The target is a YceD family protein from Ramlibacter sp., possibly a single domain of it.

Target sequence: MEKPSDPRRLDIRRLAEREAVIGGELPLQDLPRLREEAPTAEPATPVVWQAWMGLEARAGGAARPTLRLEARTTLPLTCQRCLQPVAVALAVDRAFRFEADEAAAAAEDEFSDEVDVLVESRRFDLLELLEDELVMALPVVPRHDTCPAPVTLSSADPGFEQALRERENPFAALAKLKAGSGGTGL

Starting nanobody, numbered sequentially along the chain: QVQLVESGGGSVQAGGSLRLSCAASGSTSSIPREGWYRQAPGKQRELVAAIFSYGFTNYADFVKGRFTISRDNAKNTVYLQMNSLKPEDTAVYYCKAHKLGENGFGEAEQYWGQGTQVTVSS

Predicted complex (target, then binder):
């Protein structure tokens, strides 16, 4: 098929030869491993992604395919501080090079750069790669910058407010002048 | 469905500066990549600089820090600031955009501007 119709069966070299840009919007339900990490997320939660493909010249060999992968989504995770939901923005921005086989990929990896090396395929599963990258982008400890007030720590309870006012009666003024606000003496 | 209009070309002496603009109109949502290309007389069209929707930029080796690509999302406009211009920078400069025009999965369509002439005299 000349135009790609299945992002899980891409002919990487053909796309790279025309410098294709591919992508779109996926529902989270199409990424089950990522969905397992955010079980309260709506199945239709959008994952917006794109990939830019190209060829990179090399000495002594055929040009090698390259891919730049970008993606974004926002998932509800559980804040590990307050246990309330927190919206976590995920972003992927990764560069990859393709080599013809495992041996070529291993040899290229010796040069140590910021670009990962993959094995070229005529039926490459780009969504599997995308999901790997999104899962790797998850925070180890999701949490709010500033947690919403926990219900158990709310001091707006009418009984608490009433108790505080009673302590501020004439005898409460004495308690404030002394560590007789009982807790101060431990 | 996307129209690209370049502006800002012209003549300048070596060492001077120019700022090219590429204004996009029409259906301008979902443009993951935009770029500037140039074509000098008798040469093939070549990439100068590209910018991605998330802000990543890429430059041809011959730019050597002299040019800067940027984007103003409010105006749907991509700029190429060209400093320290040399006579070999003389070319027609073209803007290109890749637009994803379909829901779900697809391949982006490519749109070109008509080009703007840059002439650098020694």
């Amino acid at each position: 098929m000349e135009k790609p119709s299945d992002p899980r069966r891409l002919d990487i070299r053909r796309l790279a030869e025309r410098e294709a840009v591919i992508g779109g919007e996926l529902p989270l339900q199409d990424l089950p491993r990522l969905r397992e990490e955010a079980p309260t997320a709506e199945p239709a939660t959008p994952v917006v992604w794109q990939a830019w493909m190209g060829l990179e010249a090399r000495a002594g060999g055929a040009a090698r395919p390259t891919l730049r992968l970008e993606a974004r989504t926002t998932l509800p995770l559980t804040c590990q501080r307050c246990l309330q939901p927190v919206a976590v923005a995920l972003a992927v921005d990764r560069a990859f090079r393709f080599e013809a086989d495992e041996a070529a990929a291993a040899a290229e990896d010796e040069f140590s750069d910021e670009v990962d090396v993959l094995v070229e395929s005529r039926r490459f599963d780009l969504l599997e790669l995308l999901e790997d990258e999104l899962v790797m982008a998850l925070p180890v400890v999701p949490r709010h910058d500033t947690c919403p007030a926990p219900v158990t720590l709310s001091s707006a309870d009418p009984g608490f407010e009433q108790a505080l006012r009673e302590r501020e009666n004439p005898f409460a003024a004495l308690a404030k002048l002394k560590a007789g606000s009982g807790g101060t003496g431990l | 469905q996307v129209q690209l209009v370049e502006s800002g070309g012209g003549s300048v002496q070596a060492g001077g500066s120019l700022r090219l603009s590429c204004a996009a109109s029409g259906s301008t949502s979902s443009i993951p990549r935009e770029g500037w290309y140039r074509q000098a007389p008798g040469k093939q069209r070549e990439l100068v600089a590209a910018i991605f929707s998330y802000g990543f930029t890429n430059y041809a080796d011959f730019v050597k820090g002299r040019f800067t690509i940027s984007r103003d999302n409010a105006k749907n406009t991509v700029y190429l600031q060209m400093n320290s211009l040399k006579p070999e920078d003389t070319a027609v400069y073209y803007c290109k955009a890749h637009k994803l025009g379909e829901n779900g999965f697809g391949e982006a369509e490519q749109y070109w501007g008509q080009g703007t002439q840059v002439t650098v005299s020694s």

All structures and outcomes here are computed, not measured, and each effect comes from comparing modelled interfaces.

What does F105L do in the nanobody's CDR3?

Prediction: The variant is predicted to bind far more weakly. F105 nestles among the target's P4, S5, D6, P7, I22 and W49, and with leucine there the model cannot place the nanobody reliably. Leucine is also hydrophobic, so the site probably needs the size or flat face of the ring.

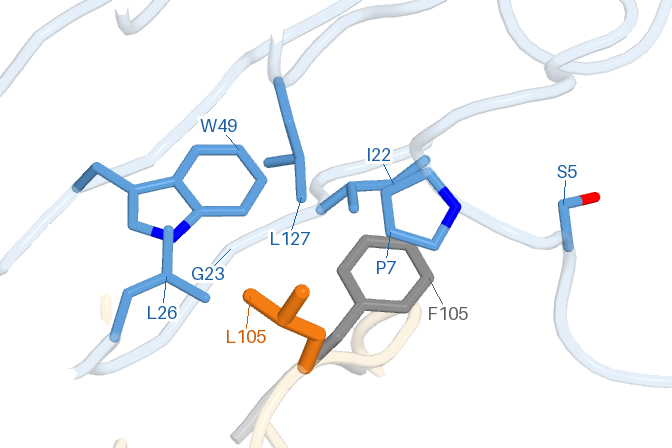
F105L near the target's P7, I22 and W49, with the old side chain gray, the new one orange and target residues blue. Dashes in these pictures mark polar contacts in a single prediction; the discussion ignores those that don't recur across predictions.

How does P32G/S53R/Y54N fare across CDR1 and CDR2?

Prediction: Much weaker binding is expected, and no dependable pose emerges. Originally, P32 rests against the target's V21 and Q50, S53 hydrogen-bonds to Q50, and Y54 lies along E70 and R72. Losing the aromatic ring, loosening CDR1 or introducing a bulky arginine could each be responsible.

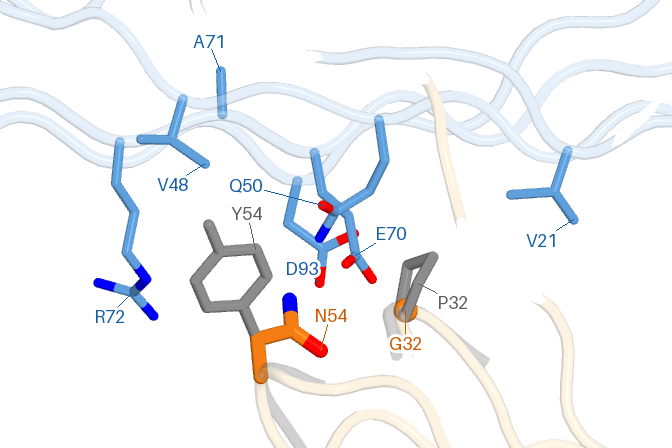
Y54N and P32G, overlaid on the earlier pose, near the target's V21, Q50, E70 and R72.

What about F52K/L100Y/E107Q, in CDR2 and CDR3?

Prediction: This combination is modelled as binding far more weakly, with its placement uncertain. The nanobody's F52 sits against the target's W52 and E70, L100 covers I22 and G23, and E107 forms a salt bridge with R18. The substitutions alter both hydrophobic contacts and remove the bridging charge, so the cost cannot be assigned to one.

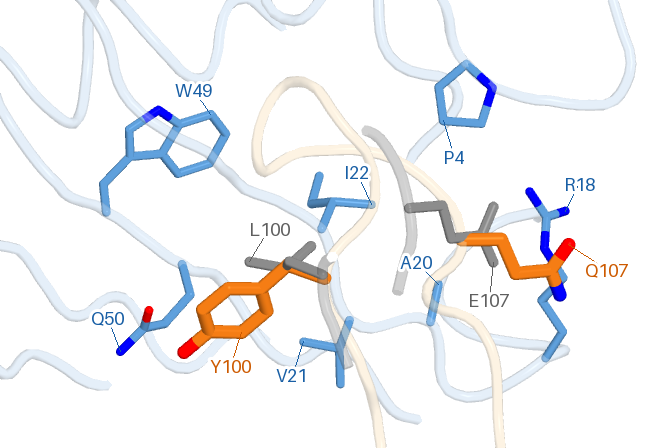
L100Y and E107Q, overlaid on the earlier pose, beside the target's R18, A20 and I22.

What happens with P32E/R33F/G104K, in CDR1 and CDR3?

Prediction: Predicted binding becomes far weaker. P32 and R33 both touch the target's V21, with R33 also reaching W52, while G104 shares a backbone hydrogen bond with E25. The variant has no trustworthy pose to show which of these contacts suffers.

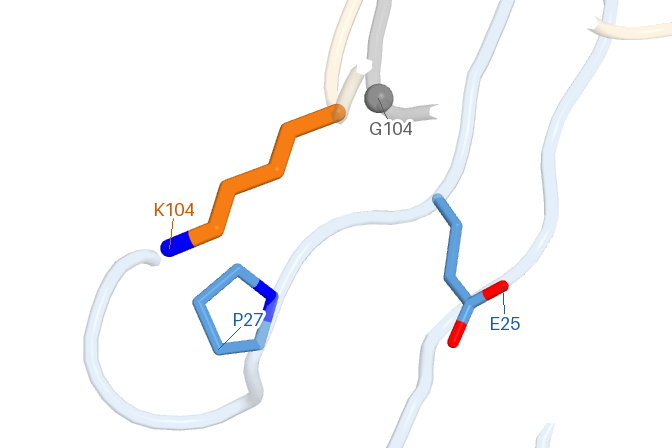
G104K with the target's E25 and P27.

Where does Y54Q/H98Y/L100D leave the design?

Prediction: It is expected to bind more weakly, without a well-defined pose. Y54 gives up the ring lying against the target's E70 and R72, and H98 grows larger beside V21. L100D puts a charge where leucine meets the target's I22, which is plausibly unfavorable, though this round does not isolate it.

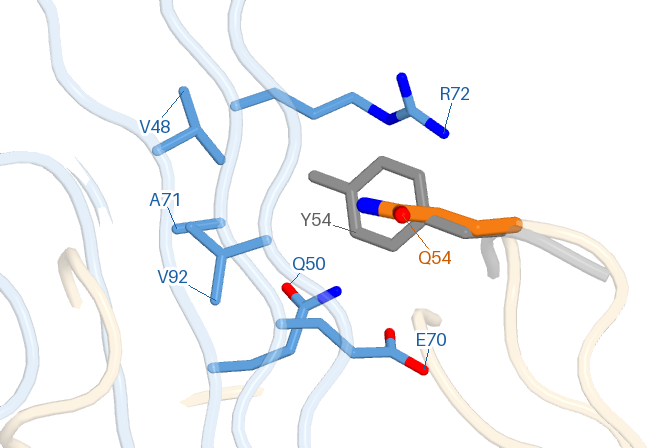
Y54Q, overlaid on the earlier pose, near the target's Q50, E70 and R72.

What is the effect of G106T in CDR3?

Prediction: The model has it binding more weakly and cannot settle on a placement. G106 makes a backbone-to-backbone hydrogen bond with the target's G23. Such pairing brings the chains close, and a branched side chain may crowd them or change the loop's shape.

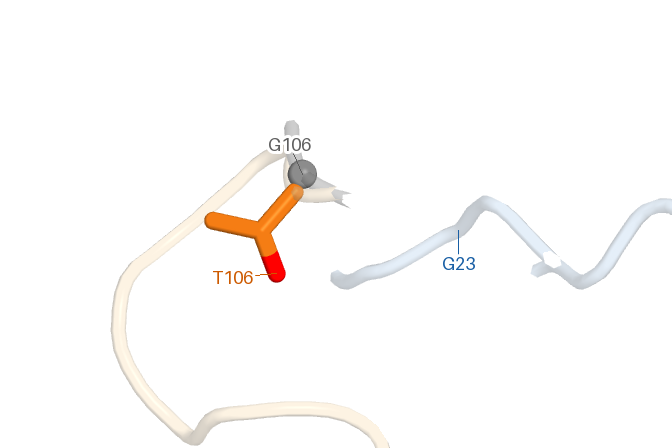
G106T next to the target's G23.

How about F52N/F56L/A108Q, in CDR2 and CDR3?

Prediction: The result is far weaker predicted binding and an unreliable pose. CDR2 loses the rings that meet the target's W52, E70 and R68. Meanwhile, glutamine adds bulk at A108, which both touches the target's V21 and pairs with its backbone. Either region could account for the drop.

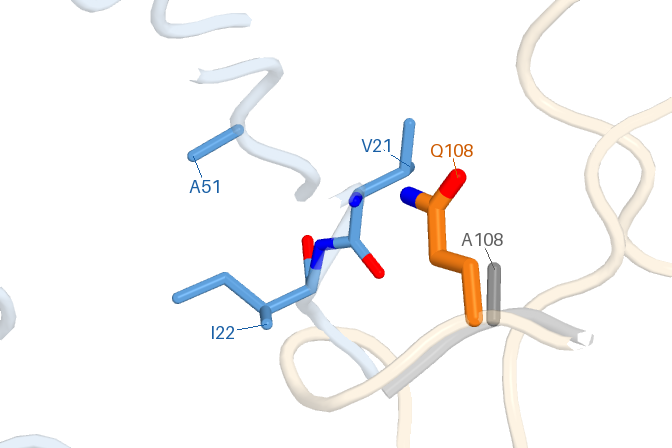
A108Q, overlaid on the earlier pose, by the target's V21 and I22.

What comes of N58I/H98P/L100F, in the same two loops?

Prediction: This variant should bind more weakly, according to the model, which leaves its position unresolved. N58 only grazes the target's W52, whereas H98 and L100 lie over the V21 to G23 stretch. Proline restricts the backbone and cannot donate a hydrogen bond, so it may distort CDR3, but the other substitutions remain suspects.

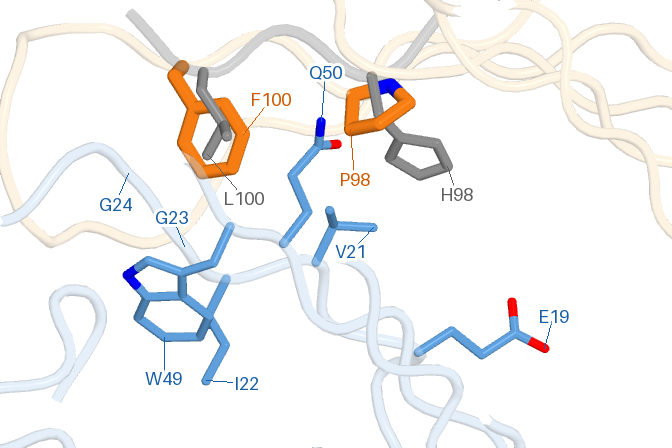
L100F and H98P near the target's V21, I22 and G23.

What does F52V do in CDR2?

Prediction: Computed binding is about unchanged, so the starting nanobody remains the best design so far. Valine loses phenylalanine's contact with the target's W52 and only brushes E70, while F105 picks up a contact with G23. The ring at position 52 appears dispensable, so its removal alone is unlikely to explain the earlier results with lysine and asparagine.

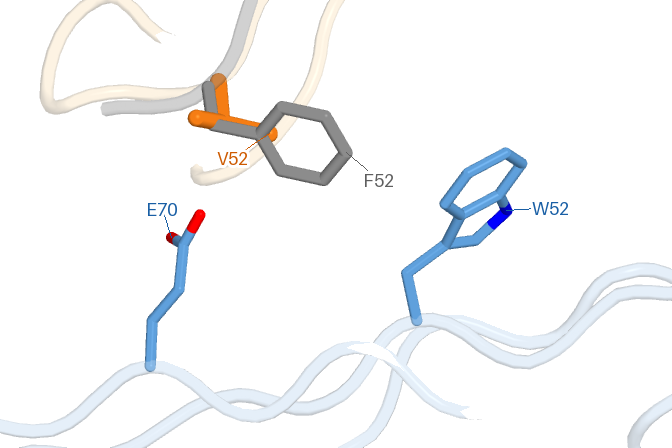
F52V beside the target's W52 and E70.

And G106H, in CDR3?

Prediction: It is predicted to bind far more weakly, with no credible pose. The backbone hydrogen bond between G106 and the target's G23 is again at stake. Threonine and histidine differ in shape and chemistry, yet both lose ground, suggesting that glycine's small size or flexibility matters here.

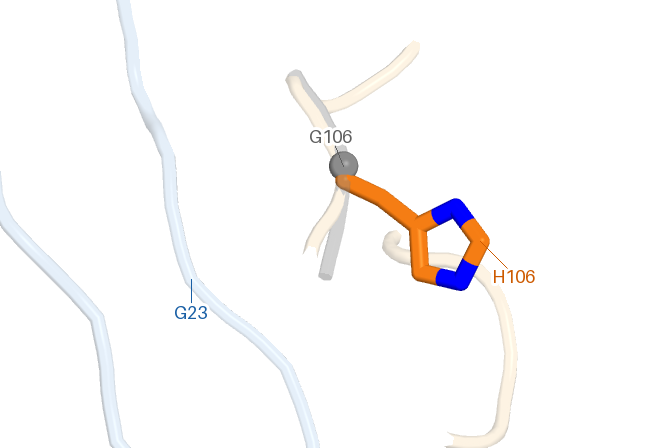
G106H with the target's G23.

What happens when G104K is made by itself?

Prediction: The variant is predicted to bind more tightly and becomes the best design so far. Glycine offered a backbone hydrogen bond to the target's E25. Lysine lies along L26 and P27, forms a salt bridge with D30 and makes a backbone hydrogen bond to W49, while the nanobody's N103 takes over the E25 pairing. Its length and positive charge seem well suited to reaching D30. The loss with P32E/R33F/G104K therefore probably involves the CDR1 substitutions.

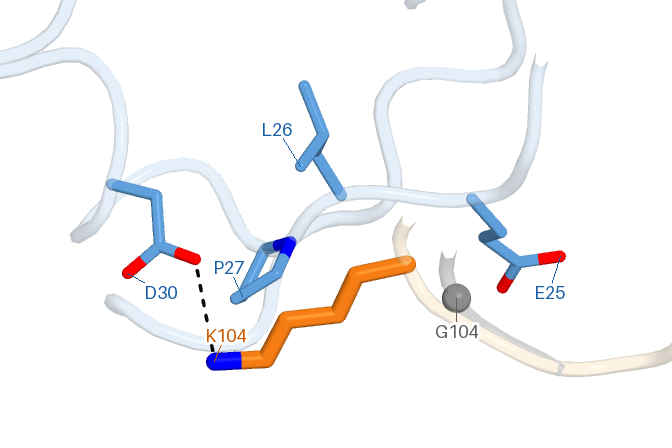
G104K among the target's E25, L26, P27 and D30.

With K104 carried forward, how does P32R/F52D/F105R do?

Prediction: Modelled binding is much weaker, and the pose becomes uncertain. Charges replace nonpolar side chains that meet the target at V21, W52 and the patch around P7 and W49. Since even leucine is a poor replacement for F105, arginine there is a likely contributor.

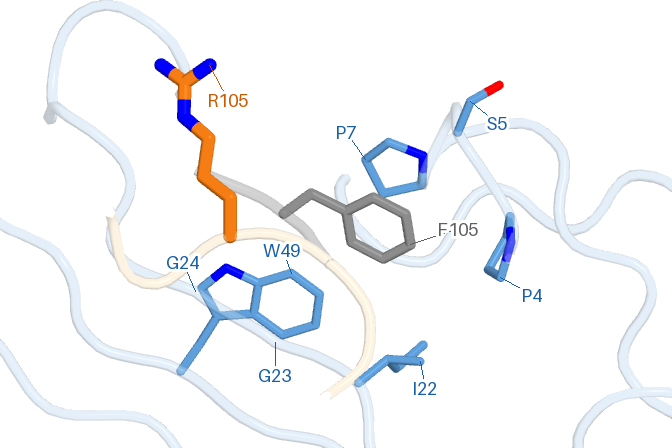
F105R, overlaid on the earlier pose, near the target's P7, I22 and W49.

What follows from F52L/S53A/N58E, all in CDR2?

Prediction: This design is expected to bind far more tightly, and all three substitutions are kept. L52 touches the target's R68 and E70, where phenylalanine touched W52 and E70. S53 by now only skims Q50, and alanine likewise makes light contact with Q50 and E70. E58 leans on the target's W52, as asparagine does in the parent design. These modest changes do not explain so large a gain, and no substitution can be credited individually.

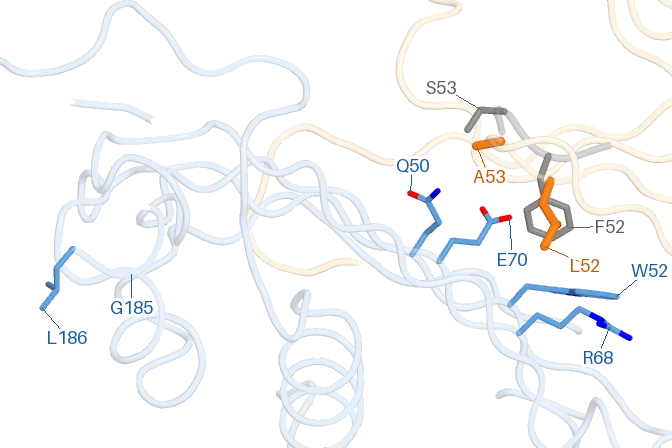
F52L and S53A facing the target's Q50, W52, R68 and E70.

Building on that design, what does P32H/R33S/K104L bring?

Prediction: Far weaker binding is computed. H32 and S33 both lose contact with the target's V21. L104 returns to backbone pairing with E25, giving up the D30 salt bridge and the W49 hydrogen bond. Elsewhere, the nanobody's A50 and H98 gain contact with the target's W52, but F56 leaves R68 for E70, E58 leaves W52 and L100 leaves I22. The losses at V21 and D30 may both matter.

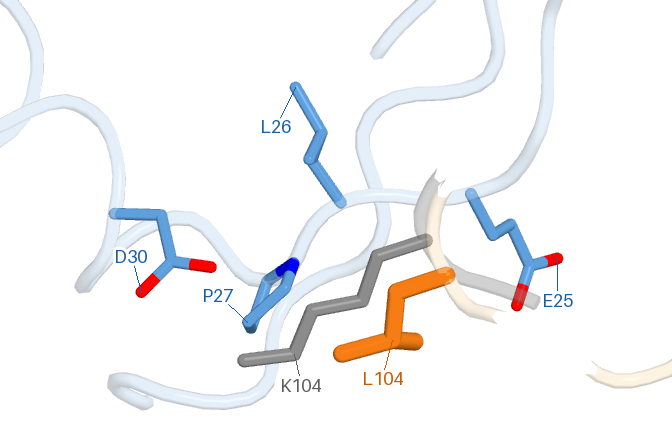
K104L near the target's E25, P27 and D30.

How does P32A/R33V/Y54F fare in CDR1 and CDR2?

Prediction: It is modelled as binding more tightly and takes over as the best design so far. A32 retains only the contact with the target's Q50, while V33 covers V21 and W52 without arginine's charge. F54 keeps tyrosine's contacts with E70 and R72, adding V48, Q50 and a backbone hydrogen bond to E70.

The pose shifts, bringing the nanobody's Y37 against the target's E19, and its L47 and A50 against W52. K104 loses its P27 contact and W49 hydrogen bond, and N103 releases E25. Compact, nonpolar side chains may let this face seat better, though the credit belongs to the set.

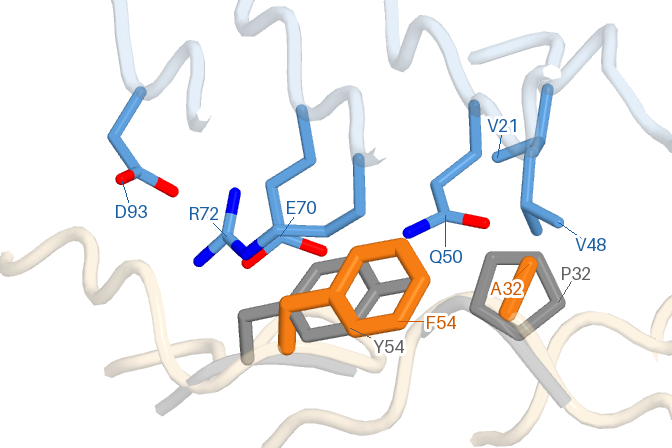
Y54F and P32A near the target's V21, V48, Q50, E70 and R72.

From there, what is the effect of K96P at the base of CDR3?

Prediction: The nanobody is expected to bind far more weakly, and the model no longer places it with confidence. K96 forms a salt bridge with the target's E19. Proline removes the charge and may also disrupt the strand leading into the loop, and this round cannot separate the two effects.

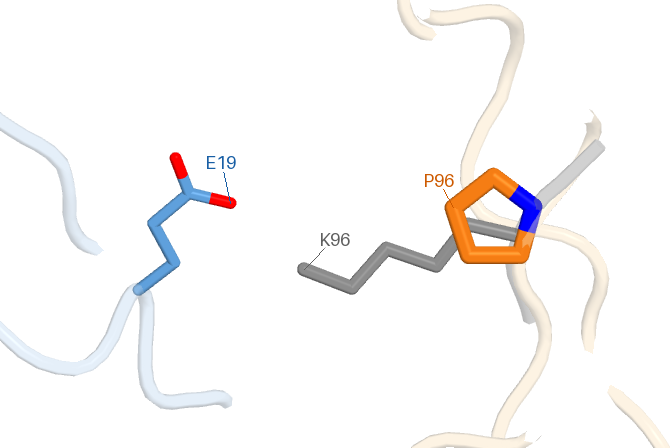
K96P, overlaid on the earlier pose, by the target's E19.

What about L52R/F54S/G106K, in CDR2 and CDR3?

Prediction: The model points to weaker binding. R52 keeps leucine's contacts and adds salt bridges to the target's E70 and D93, but sits close to the positive R68. S54 hydrogen-bonds to E70 yet loses the ring's broad contact. The nanobody's A53 and G55 lose their backbone hydrogen bonds to E70, and L47 comes off the target's W52.

G106 touches the target only lightly in this pose, as does K106, while F105 gains a backbone bond with S5. The new polar contacts apparently do not repay the disruption in CDR2.

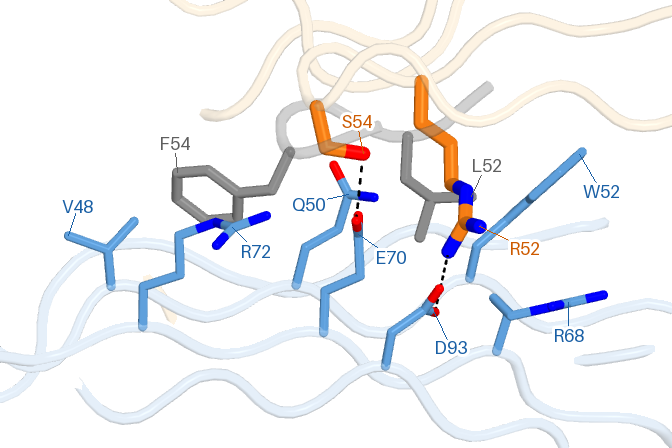
L52R and F54S with the target's W52, R68, E70, R72 and D93.

What does A32D/L52H/E58S do in CDR1 and CDR2?

Prediction: This variant is predicted to bind much more weakly. D32 gains a hydrogen bond to the target's Q50, but H52 loses leucine's contact with R68. S58 makes no lasting contact, whereas E58 in the best design so far touches W52 and forms a salt bridge with R68. The pose moves, and the nanobody's R45 pairs with the target's E19 as Y37 leaves it and V33 leaves V21. Releasing R68 is a plausible part of the cost.

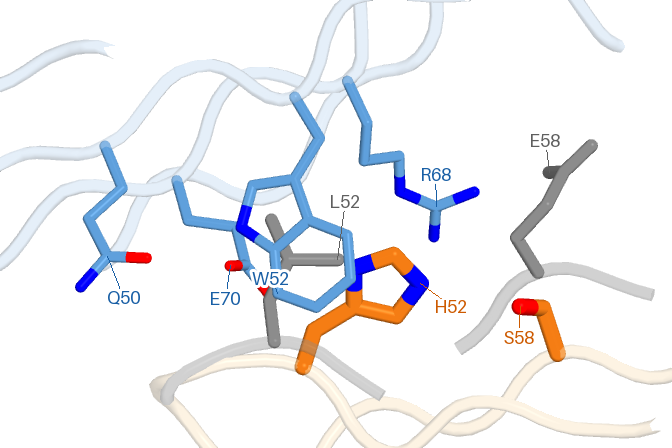
L52H and E58S near the target's W52, R68 and E70.

The best design overall carries P32A/R33V/F52L/S53A/Y54F/N58E/G104K. It is predicted to bind far more tightly than the starting nanobody, with a confidently modelled interface.

Final sequence: QVQLVESGGGSVQAGGSLRLSCAASGSTSSIAVEGWYRQAPGKQRELVAAILAFGFTEYADFVKGRFTISRDNAKNTVYLQMNSLKPEDTAVYYCKAHKLGENKFGEAEQYWGQGTQVTVSS

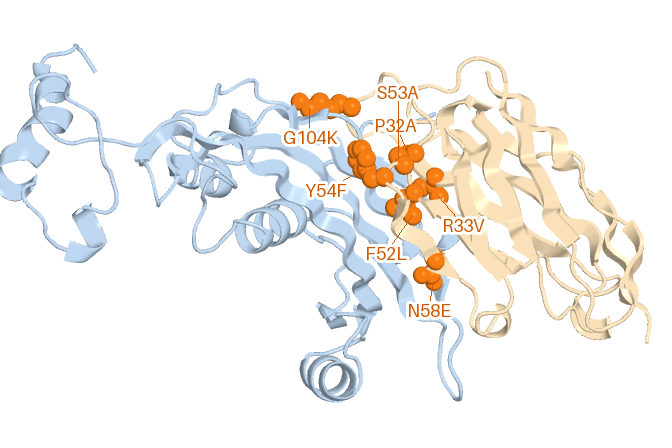
The final complex, with the target pale blue, the nanobody pale orange and side chains that differ from the start as orange spheres.

For this target, the predictions favor nonpolar cover over its exposed strands, with matching charges around the edge. The clearest evidence comes from single substitutions in CDR3. Position 105 favors phenylalanine, which in the final design meets the target's P7, L26, W49 and L127. Lysines suit positions 104 and 96, opposite the target's D30 and E19, and glycine is the safest choice at 106. H98, L100, E107 and A108 line the target's R18 to G23 stretch and look worth keeping, although they were changed only in combinations.

The support in CDR1 and CDR2 also comes mostly from combinations. It favors small nonpolar residues at 32 and 33, over the target's Q50, V21 and W52, with leucine at 52 and alanine at 53. Aromatic rings at 54 and 56 flank the target's E70, which hydrogen-bonds to the loop's backbone, and glutamate at 58 complements its R68.

The predictions argue against proline at 96 or 98, added bulk at 106, and charged or polar replacements at 32, 52 and 54. Even variants that gain a salt bridge or hydrogen bond are predicted to bind more weakly when the surrounding contacts slip away.